# A nanobody against a VapC toxin, side chain by side chain

Our target is a VapC family toxin from a type II toxin-antitoxin system of Ignavibacteriota: MKKIFADTVYWVALFNPKDALHRTALTSMSEHSDSIIVTTEAVLSEVLNQFSSYGVLWRTTVASEIENLFAQERIIIHSTSHNLFVQSLMLYKSRPDKNYSHVDCISMVVMKNENISEVLSSDRHFEQEGFTLLLR

Our starting binder is this nanobody: QVQLVESGGGLVQPGGSLRLSCAASGSDIDFYVRGWYRQAPGEQRESVASMISGYNIKYADSVKGRFTISRDNAKNTVALQMNSLKPEDTAVYYCHAEDMDGYLSYDYWGQGTQVTVSS

Folding the sequences together gives this model.
Amino acid sequence: MKKIFADTVYWVALFNPKDALHRTALTSMSEHSDSIIVTTEAVLSEVLNQFSSYGVLWRTTVASEIENLFAQERIIIHSTSHNLFVQSLMLYKSRPDKNYSHVDCISMVVMKNENISEVLSSDRHFEQEGFTLLLR
Amino acid sequence: QVQLVESGGGLVQPGGSLRLSCAASGSDIDFYVRGWYRQAPGEQRESVASMISGYNIKYADSVKGRFTISRDNAKNTVALQMNSLKPEDTAVYYCHAEDMDGYLSYDYWGQGTQVTVSS
């Protein structure tokens, strides 16, 4: 079964109907319904952070959506670990000419370790590191 | 503004099937079409199936395994496939959407479509 990575942009777009990429995210979800979706706790923390000031309804809705993701068979969520943090820090250090966040580096390390080449994101950082963007 | 239009209701024998559809039209505002509710005579409106995101789907215990909610993104419609229908499924079925802007939520309801399960 094919694995694809899901970035913060995908989750934010999916959870917020007013997001500019909402319909694109819904279409991508349908197109890849037979794939295994891989993401990380670091990515999900970014999602929570983006909604942190949106008010009580959005905060509770997004928290519930994320809890539900852990129950989905076709969704793999990589836990934080010291080893993953350090591997990602090494990538961060080795790309001083790029603007990759450490969360980007965590995602890229997971993608490399899982042999994943495609990402549900519009963030050009993944393209710069040689991955294929699925949200266009 | 936004209009929700249900279709697909009708009269069916016990054990039969129906497919309800909900279309959203009008304004360019995107909304969560959250799912389907039903109301039998003399009863309060109850949730039947909800789809908060494509991964977060919930069903009432009384319909699990018999009803399936799905979305057709190309048509911007939400459907409820109802199989193995029982007389107790007889009700008016309403499509429901929610628009949230942080601290306020606005609920949109369709006019409803009658489902009658009778021998």
């Amino acid at each position: 079964m094919k694995k694809i990575f899901a970035d913060t942009v995908y989750w934010v777009a999916l959870f917020n109907p007013k997001d500019a990429l909402h319909r694109t995210a819904l279409t991508s979800m349908s197109e890849h319904s037979d794939s295994i979706i891989v993401t990380t706790e670091a990515v999900l923390s970014e999602v929570l952070n983006q909604f942190s000031s949106y008010g009580v309804l959005w905060r509770t809705t997004v928290a519930s959506e994320i809890e539900n993701l852990f129950a989905q068979e076709r969704i793999i969520i990589h836990s934080t670990s010291h080893n993953l943090f350090v591997q990602s820090l090494m990538l961060y250090k080795s790309r001083p000419d790029k603007n990759y966040s450490h969360v980007d580096c965590i995602s890229m390390v997971v993608m490399k370790n899982e042999n994943i080449s495609e990402v549900l994101s519009s963030d050009r950082h993944f393209e710069q590191e040689g991955f294929t963007l699925l949200l266009r | 503004q936004v209009q929700l239009v249900e279709s697909g209701g009708g009269l069916v024998q016990p054990g039969g099937s129906l497919r309800l559809s909900c279309a959203a039209s009008g304004s360019d505002i995107d909304f969560y079409v959250r799912g389907w509710y039903r109301q039998a005579p003399g009863e309060q409106r109850e949730s039947v199936a909800s789809m908060i995101s494509g991964y977060n789907i919930k069903y009432a215990d009384s319909v699990k395994g018999r009803f399936t909610i799905s979305r057709d993104n190309a048509k911007n419609t939400v459907a409820l496939q109802m199989n193995s229908l029982k007389p107790e499924d007889t009700a008016v079925y309403y499509c429901h959407a929610e628009d949230m802007d942080g601290y306020l939520s606005y609920d949109y309801w369709g006019q409803g479509t009658q489902v009658t399960v009778s021998s």

The site is largely helical, with hydrophobic target residues such as Trp11, Leu14 and Trp58 near the charged Arg23 and Glu65. We number each chain sequentially, without an antibody scheme. All structures and outcomes here are computed, so every shift in binding is a prediction, not a measurement. Each design modifies the best so far, which we call the working design.

## CDR2 and the tip of CDR3

We begin in CDR2 with Y55E, which the calculation strongly disfavors. The binder's Tyr55 hydrogen-bonds to the target's Tyr10 and nestles among Trp11, Leu14, Met29, Leu69, Gln72 and Ile75. Glutamate yields no reliable model of the complex, plausibly because a short, charged side chain suits this oily pocket poorly.

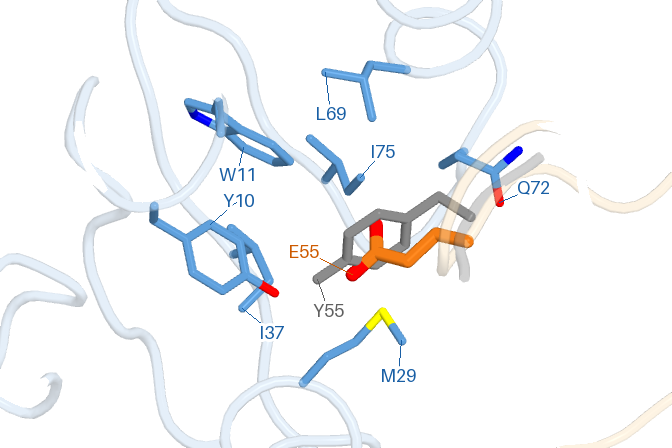
Y55E overlaid on the earlier pose near the target's Tyr10, Trp11 and Leu69, with the old side chain gray, the new orange and target residues blue. Throughout, dashed lines are the polar contacts of just the one model drawn; a bond that most other predictions lack is treated as absent in the text.

Next, G54F with G102L ranks lower. The binder's Gly54 only grazes the target's Met29, whereas phenylalanine packs against Leu14, Phe15, Leu26, Met29 and Glu65. In CDR3, leucine reaches the target's Tyr54 and Trp58 but loses Gly102's backbone hydrogen bond to Leu57. The binder's Ser53 also lets go of Glu65. Lost hydrogen bonds may outweigh the added packing, though we cannot separate the substitutions.

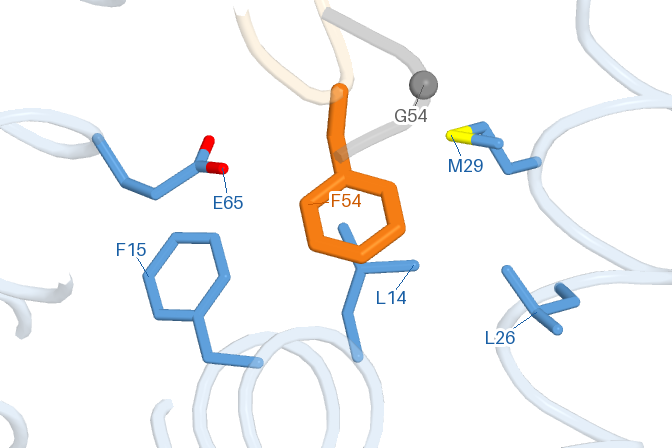
G54F among the target's Leu14, Phe15, Leu26, Met29 and Glu65.

Y103I, in CDR3, is predicted to be very harmful. The tyrosine rests on the target's Gly55, and with isoleucine the placement becomes uncertain. A flat ring probably covers exposed backbone better than a branched chain does.

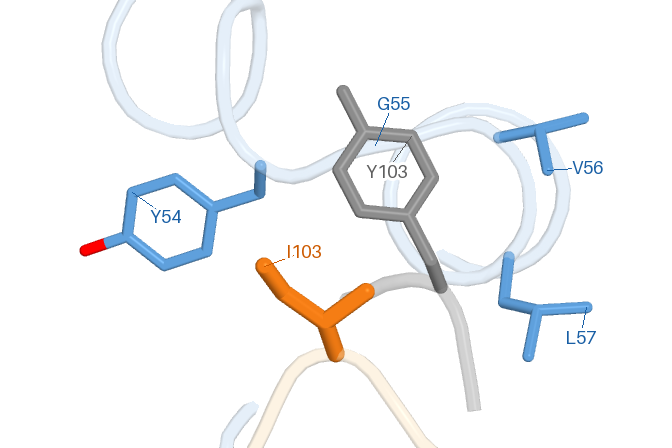
Y103I overlaid on the earlier pose beside the target's Tyr54, Gly55, Val56 and Leu57.

The CDR2 pair I52L and G54D is far inferior by the score, with no dependable pose. The binder's Ile52 packs on the target's Glu65, so leucine may alter that fit, while aspartate brings a like charge nearby. Either could be responsible.

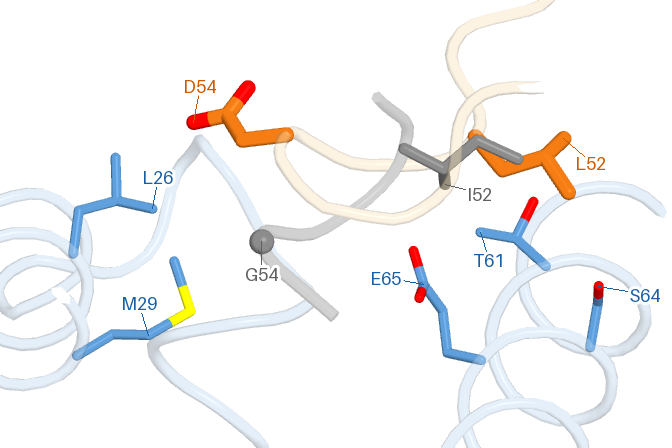
I52L and G54D near the target's Met29, Thr61 and Glu65.

## The CDR1 and CDR3 edges

D30E ranks far lower. In CDR1, Asp30 forms a salt bridge with the target's Arg23. Glutamate keeps the charge, yet the complex cannot be modelled convincingly, which suggests that side-chain length matters too.

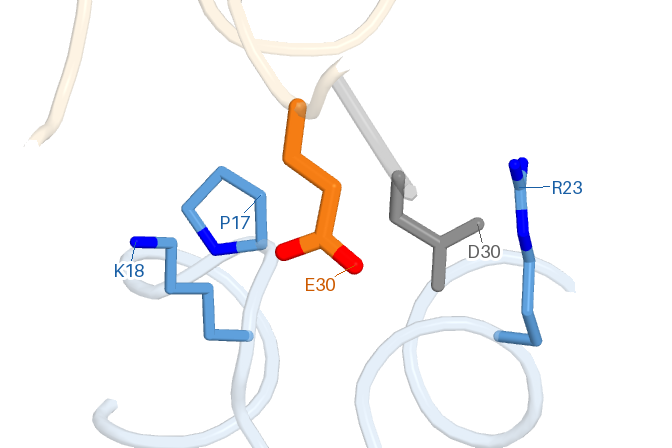
D30E near the target's Pro17, Lys18 and Arg23.

The calculation also weighs heavily against D101E in CDR3. The aspartate merely brushes the target's Trp58, so its contacts do not explain why glutamate leaves the pose in doubt.

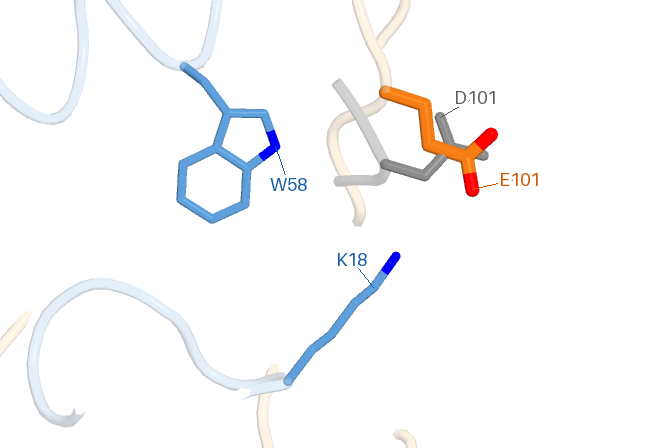
D101E beside the target's Lys18 and Trp58.

Back in CDR1, F31L is strongly disfavored, again without a trustworthy pose. The binder's Phe31 has little contact with the target's Pro17. Its ring might support the loop's shape, but the contacts offer no answer.

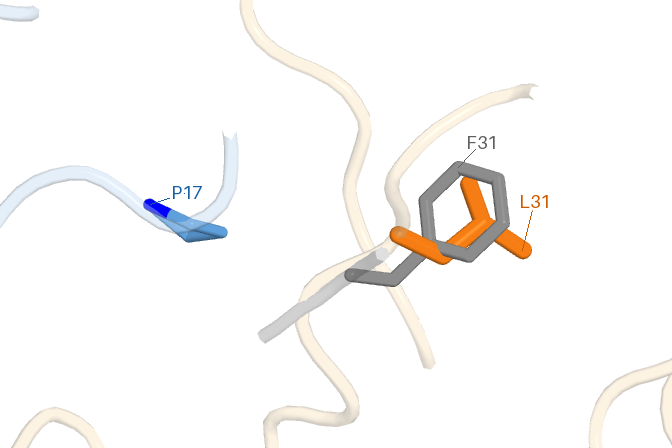
F31L next to the target's Pro17.

## The Tyr55 pocket and the surrounding loops

Y55L is far inferior by the score and gives no credible placement. Leucine is hydrophobic, but it lacks both the hydroxyl that reaches the target's Tyr10 and the broad ring that meets Trp11 and its neighbors. Greasiness alone seems insufficient.

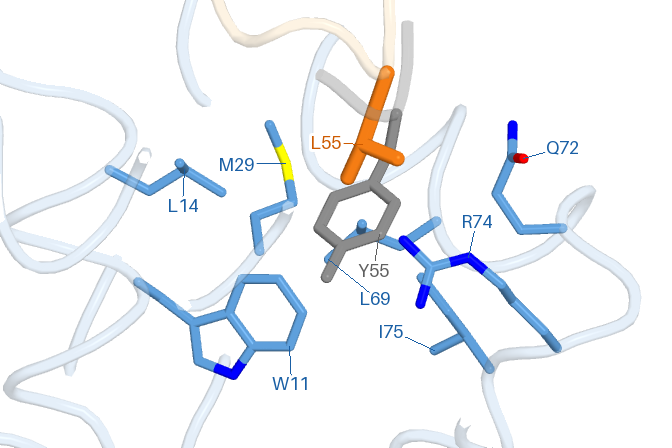
Y55L among the target's Trp11, Leu14, Met29, Leu69 and Ile75.

Combining D101R and G102V is predicted to do great harm. The first reverses a charge near the target's Trp58, and the second puts a branched residue where the binder's backbone bonds to Leu57. Without a reliable pose, we cannot say which matters more.

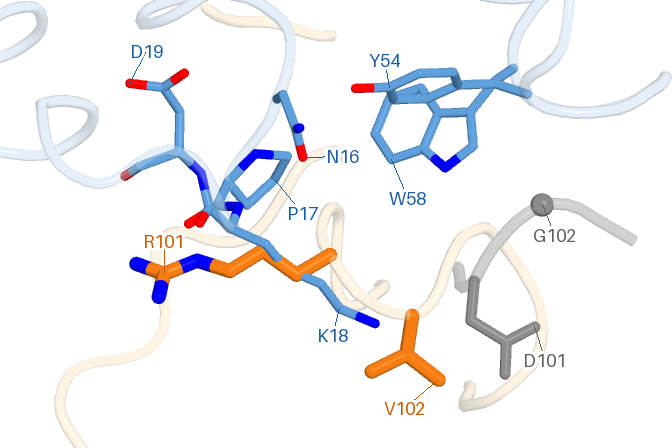
D101R and G102V overlaid on the earlier pose near the target's Lys18, Tyr54 and Trp58.

I52P with Y55R ranks much lower, and its docking is unresolved. Proline constrains the backbone where isoleucine meets the target's Glu65, and arginine offers a charge to the hydrophobic pocket. Both are plausible liabilities.

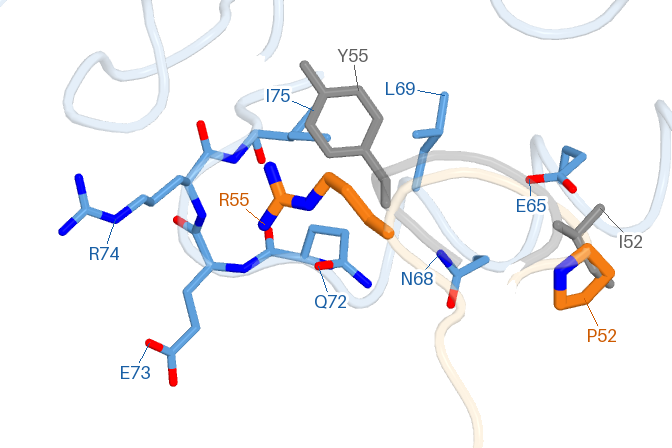
I52P and Y55R overlaid on the earlier pose near the target's Glu65, Leu69 and Ile75.

Y55K together with N56Y is heavily disfavored, with no convincing complex. Lysine removes the pocket's aromatic ring, while tyrosine replaces the binder's Asn56, which hydrogen-bonds to the target's Glu65 and packs on Asn68. Losing Tyr55 could suffice, so we learn little about position 56.

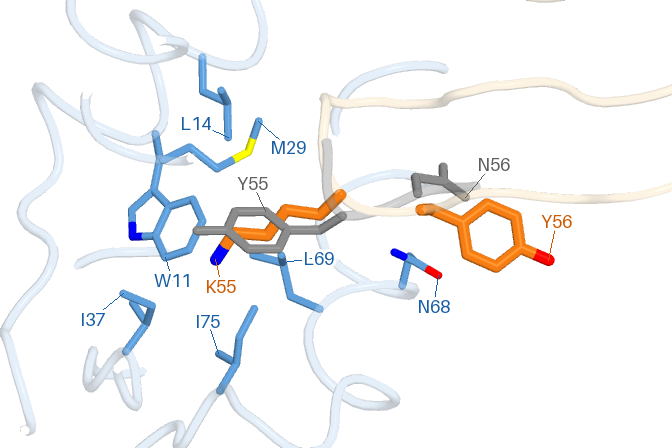
Y55K and N56Y overlaid on the earlier pose near the target's Trp11, Asn68 and Leu69.

The small CDR2 substitution S53A is predicted to be very harmful. Serine touches the target's Phe15 and hydrogen-bonds to Glu65. Alanine gives no dependable pose, presumably because it lacks the hydroxyl.

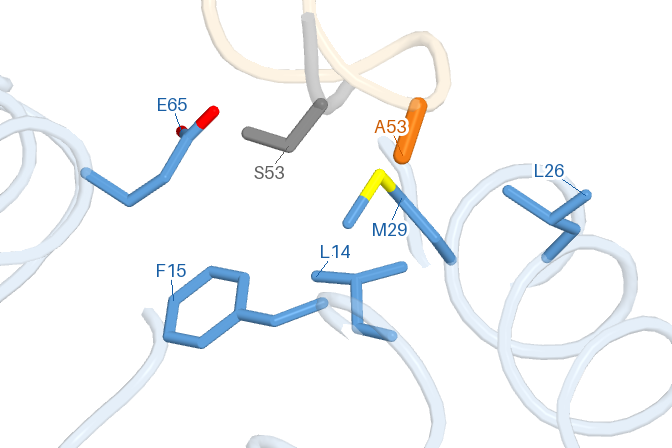
S53A near the target's Leu14, Phe15 and Glu65.

In CDR1, F31L with Y32V ranks far lower and cannot be placed reliably. Valine removes a ring that packs on the target's Pro17, but F31L does similarly alone, so valine's own effect is unknown.

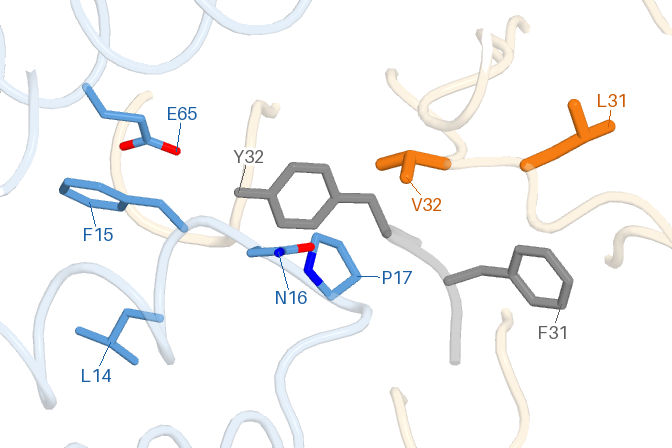
F31L and Y32V near the target's Phe15, Pro17 and Glu65.

## Around the target's Leu57 and Glu65

S105K, in CDR3, is favored by the calculation and enters the working design. Serine and lysine alike only skim the target's Leu57. Elsewhere, the binder's Tyr32 loses its packing on Pro17, and its framework Asn73 loses a hydrogen bond to the backbone of Leu26. The contacts do not account for the gain.

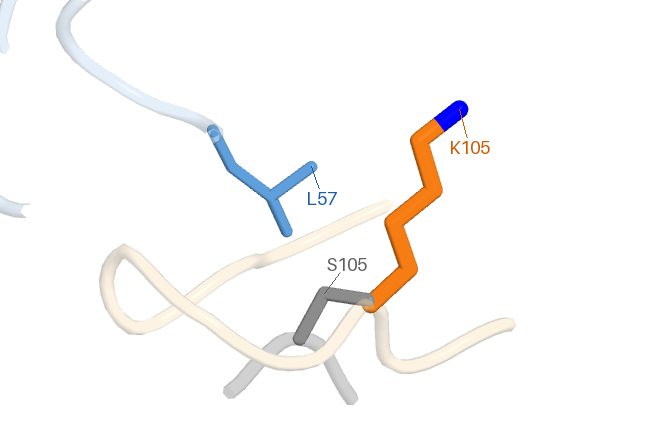
S105K beside the target's Leu57.

Adding I52T and L104V is predicted to be helpful, and we carry both forward. The binder's Ile52 by now hardly meets the target's Glu65, whereas threonine packs against it and forms a hydrogen bond, a natural pairing of hydroxyl and carboxylate. At binder position 104, either residue only grazes Leu57.

The neighbors rearrange too. The binder's Ser53 and Asn56 give up their hydrogen bonds to Glu65, and Ser53 leaves Phe15 and bonds to the backbone of Leu14. The binder's Tyr32 packs on Glu65, and Asn73 regains its bond to Leu26. Threonine is the tempting explanation, but neither substitution is tested alone.

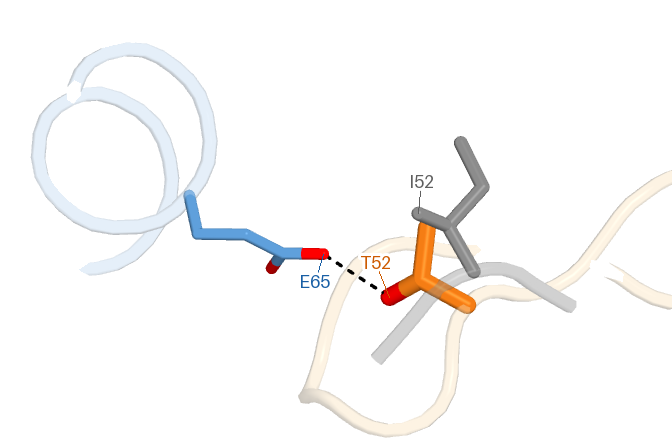
I52T beside the target's Glu65.

G54H is far inferior to this working design by the score. Glycine sits lightly against the target's Leu14, Phe15, Met29 and Glu65, and histidine leaves the pose uncertain. Since the earlier phenylalanine variant does dock, bulk alone is an incomplete explanation. A polar ring may suit these mostly hydrophobic surroundings poorly.

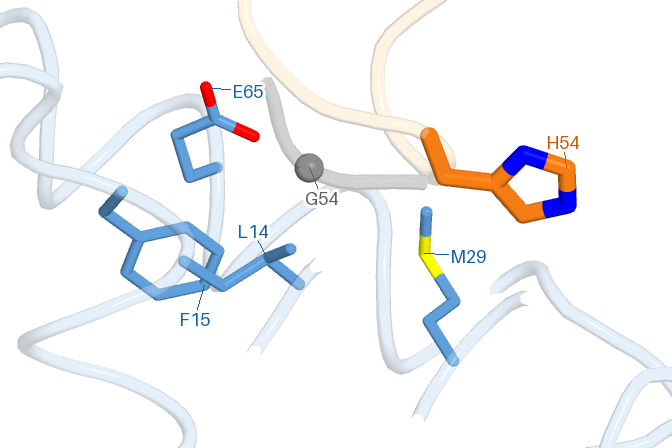
G54H among the target's Leu14, Phe15, Met29 and Glu65.

G102R ranks lower. The glycine's backbone now hydrogen-bonds to the target's Val56 and Leu57. Arginine trades these for a bond to the backbone of the target's Ser53 and packing on its Tyr54, while the binder's Tyr103 leaves Gly55. As with leucine, a side chain here appears to disrupt the backbone pairing.

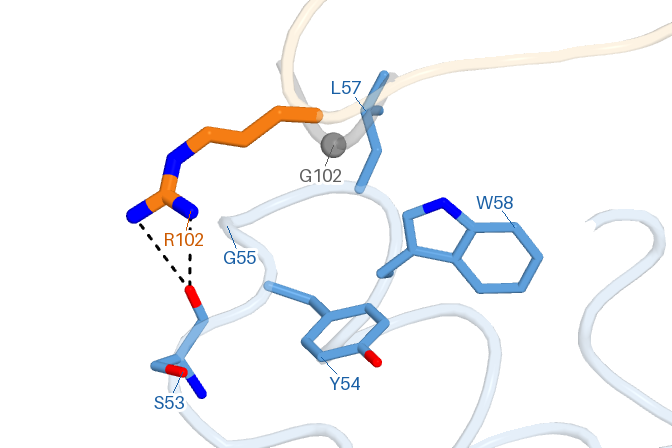
G102R near the target's Ser53, Tyr54 and Leu57.

## The whole interface

The best design carries I52T, L104V and S105K. It ranks far higher than the start, though its predicted interface is only moderately confident.

Its sequence is: QVQLVESGGGLVQPGGSLRLSCAASGSDIDFYVRGWYRQAPGEQRESVASMTSGYNIKYADSVKGRFTISRDNAKNTVALQMNSLKPEDTAVYYCHAEDMDGYVKYDYWGQGTQVTVSS

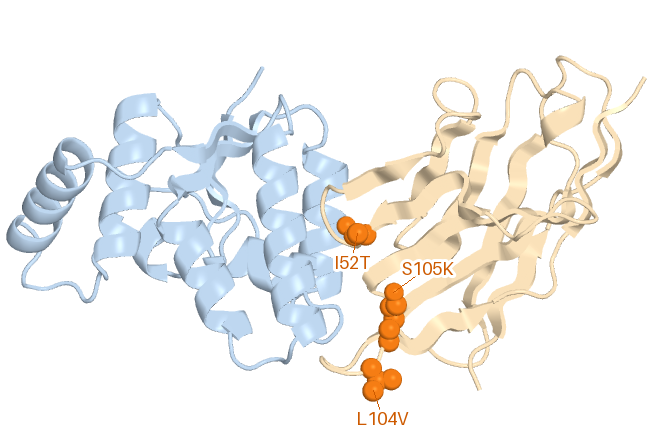
The final complex, with the target pale blue, the binder pale orange and the substituted side chains as orange spheres.

So what does this target want? The predictions favor Tyr55 in the hydrophobic pocket, bonded to the target's Tyr10, and small hydroxyl residues nearby: Ser53 and, with less direct evidence, Thr52 facing Glu65. In CDR3 they favor Gly102 for backbone pairing and the ring of Tyr103 over the target's Gly55. In CDR1 they favor the short acid Asp30 opposite Arg23.

The final model also has the binder's Asp28 paired with Arg23, Tyr32 spanning Pro17 to Glu65, and Met100 on Leu57, Trp58 and Thr61. Lys105 is favored for reasons the contacts leave open.

The predictions argue against charged or aliphatic replacements for Tyr55, and against giving up the glycines at binder positions 54 and 102. They also counsel care with Phe31 and Asp101, where even conservative substitutions are strongly disfavored despite minimal contact with the target.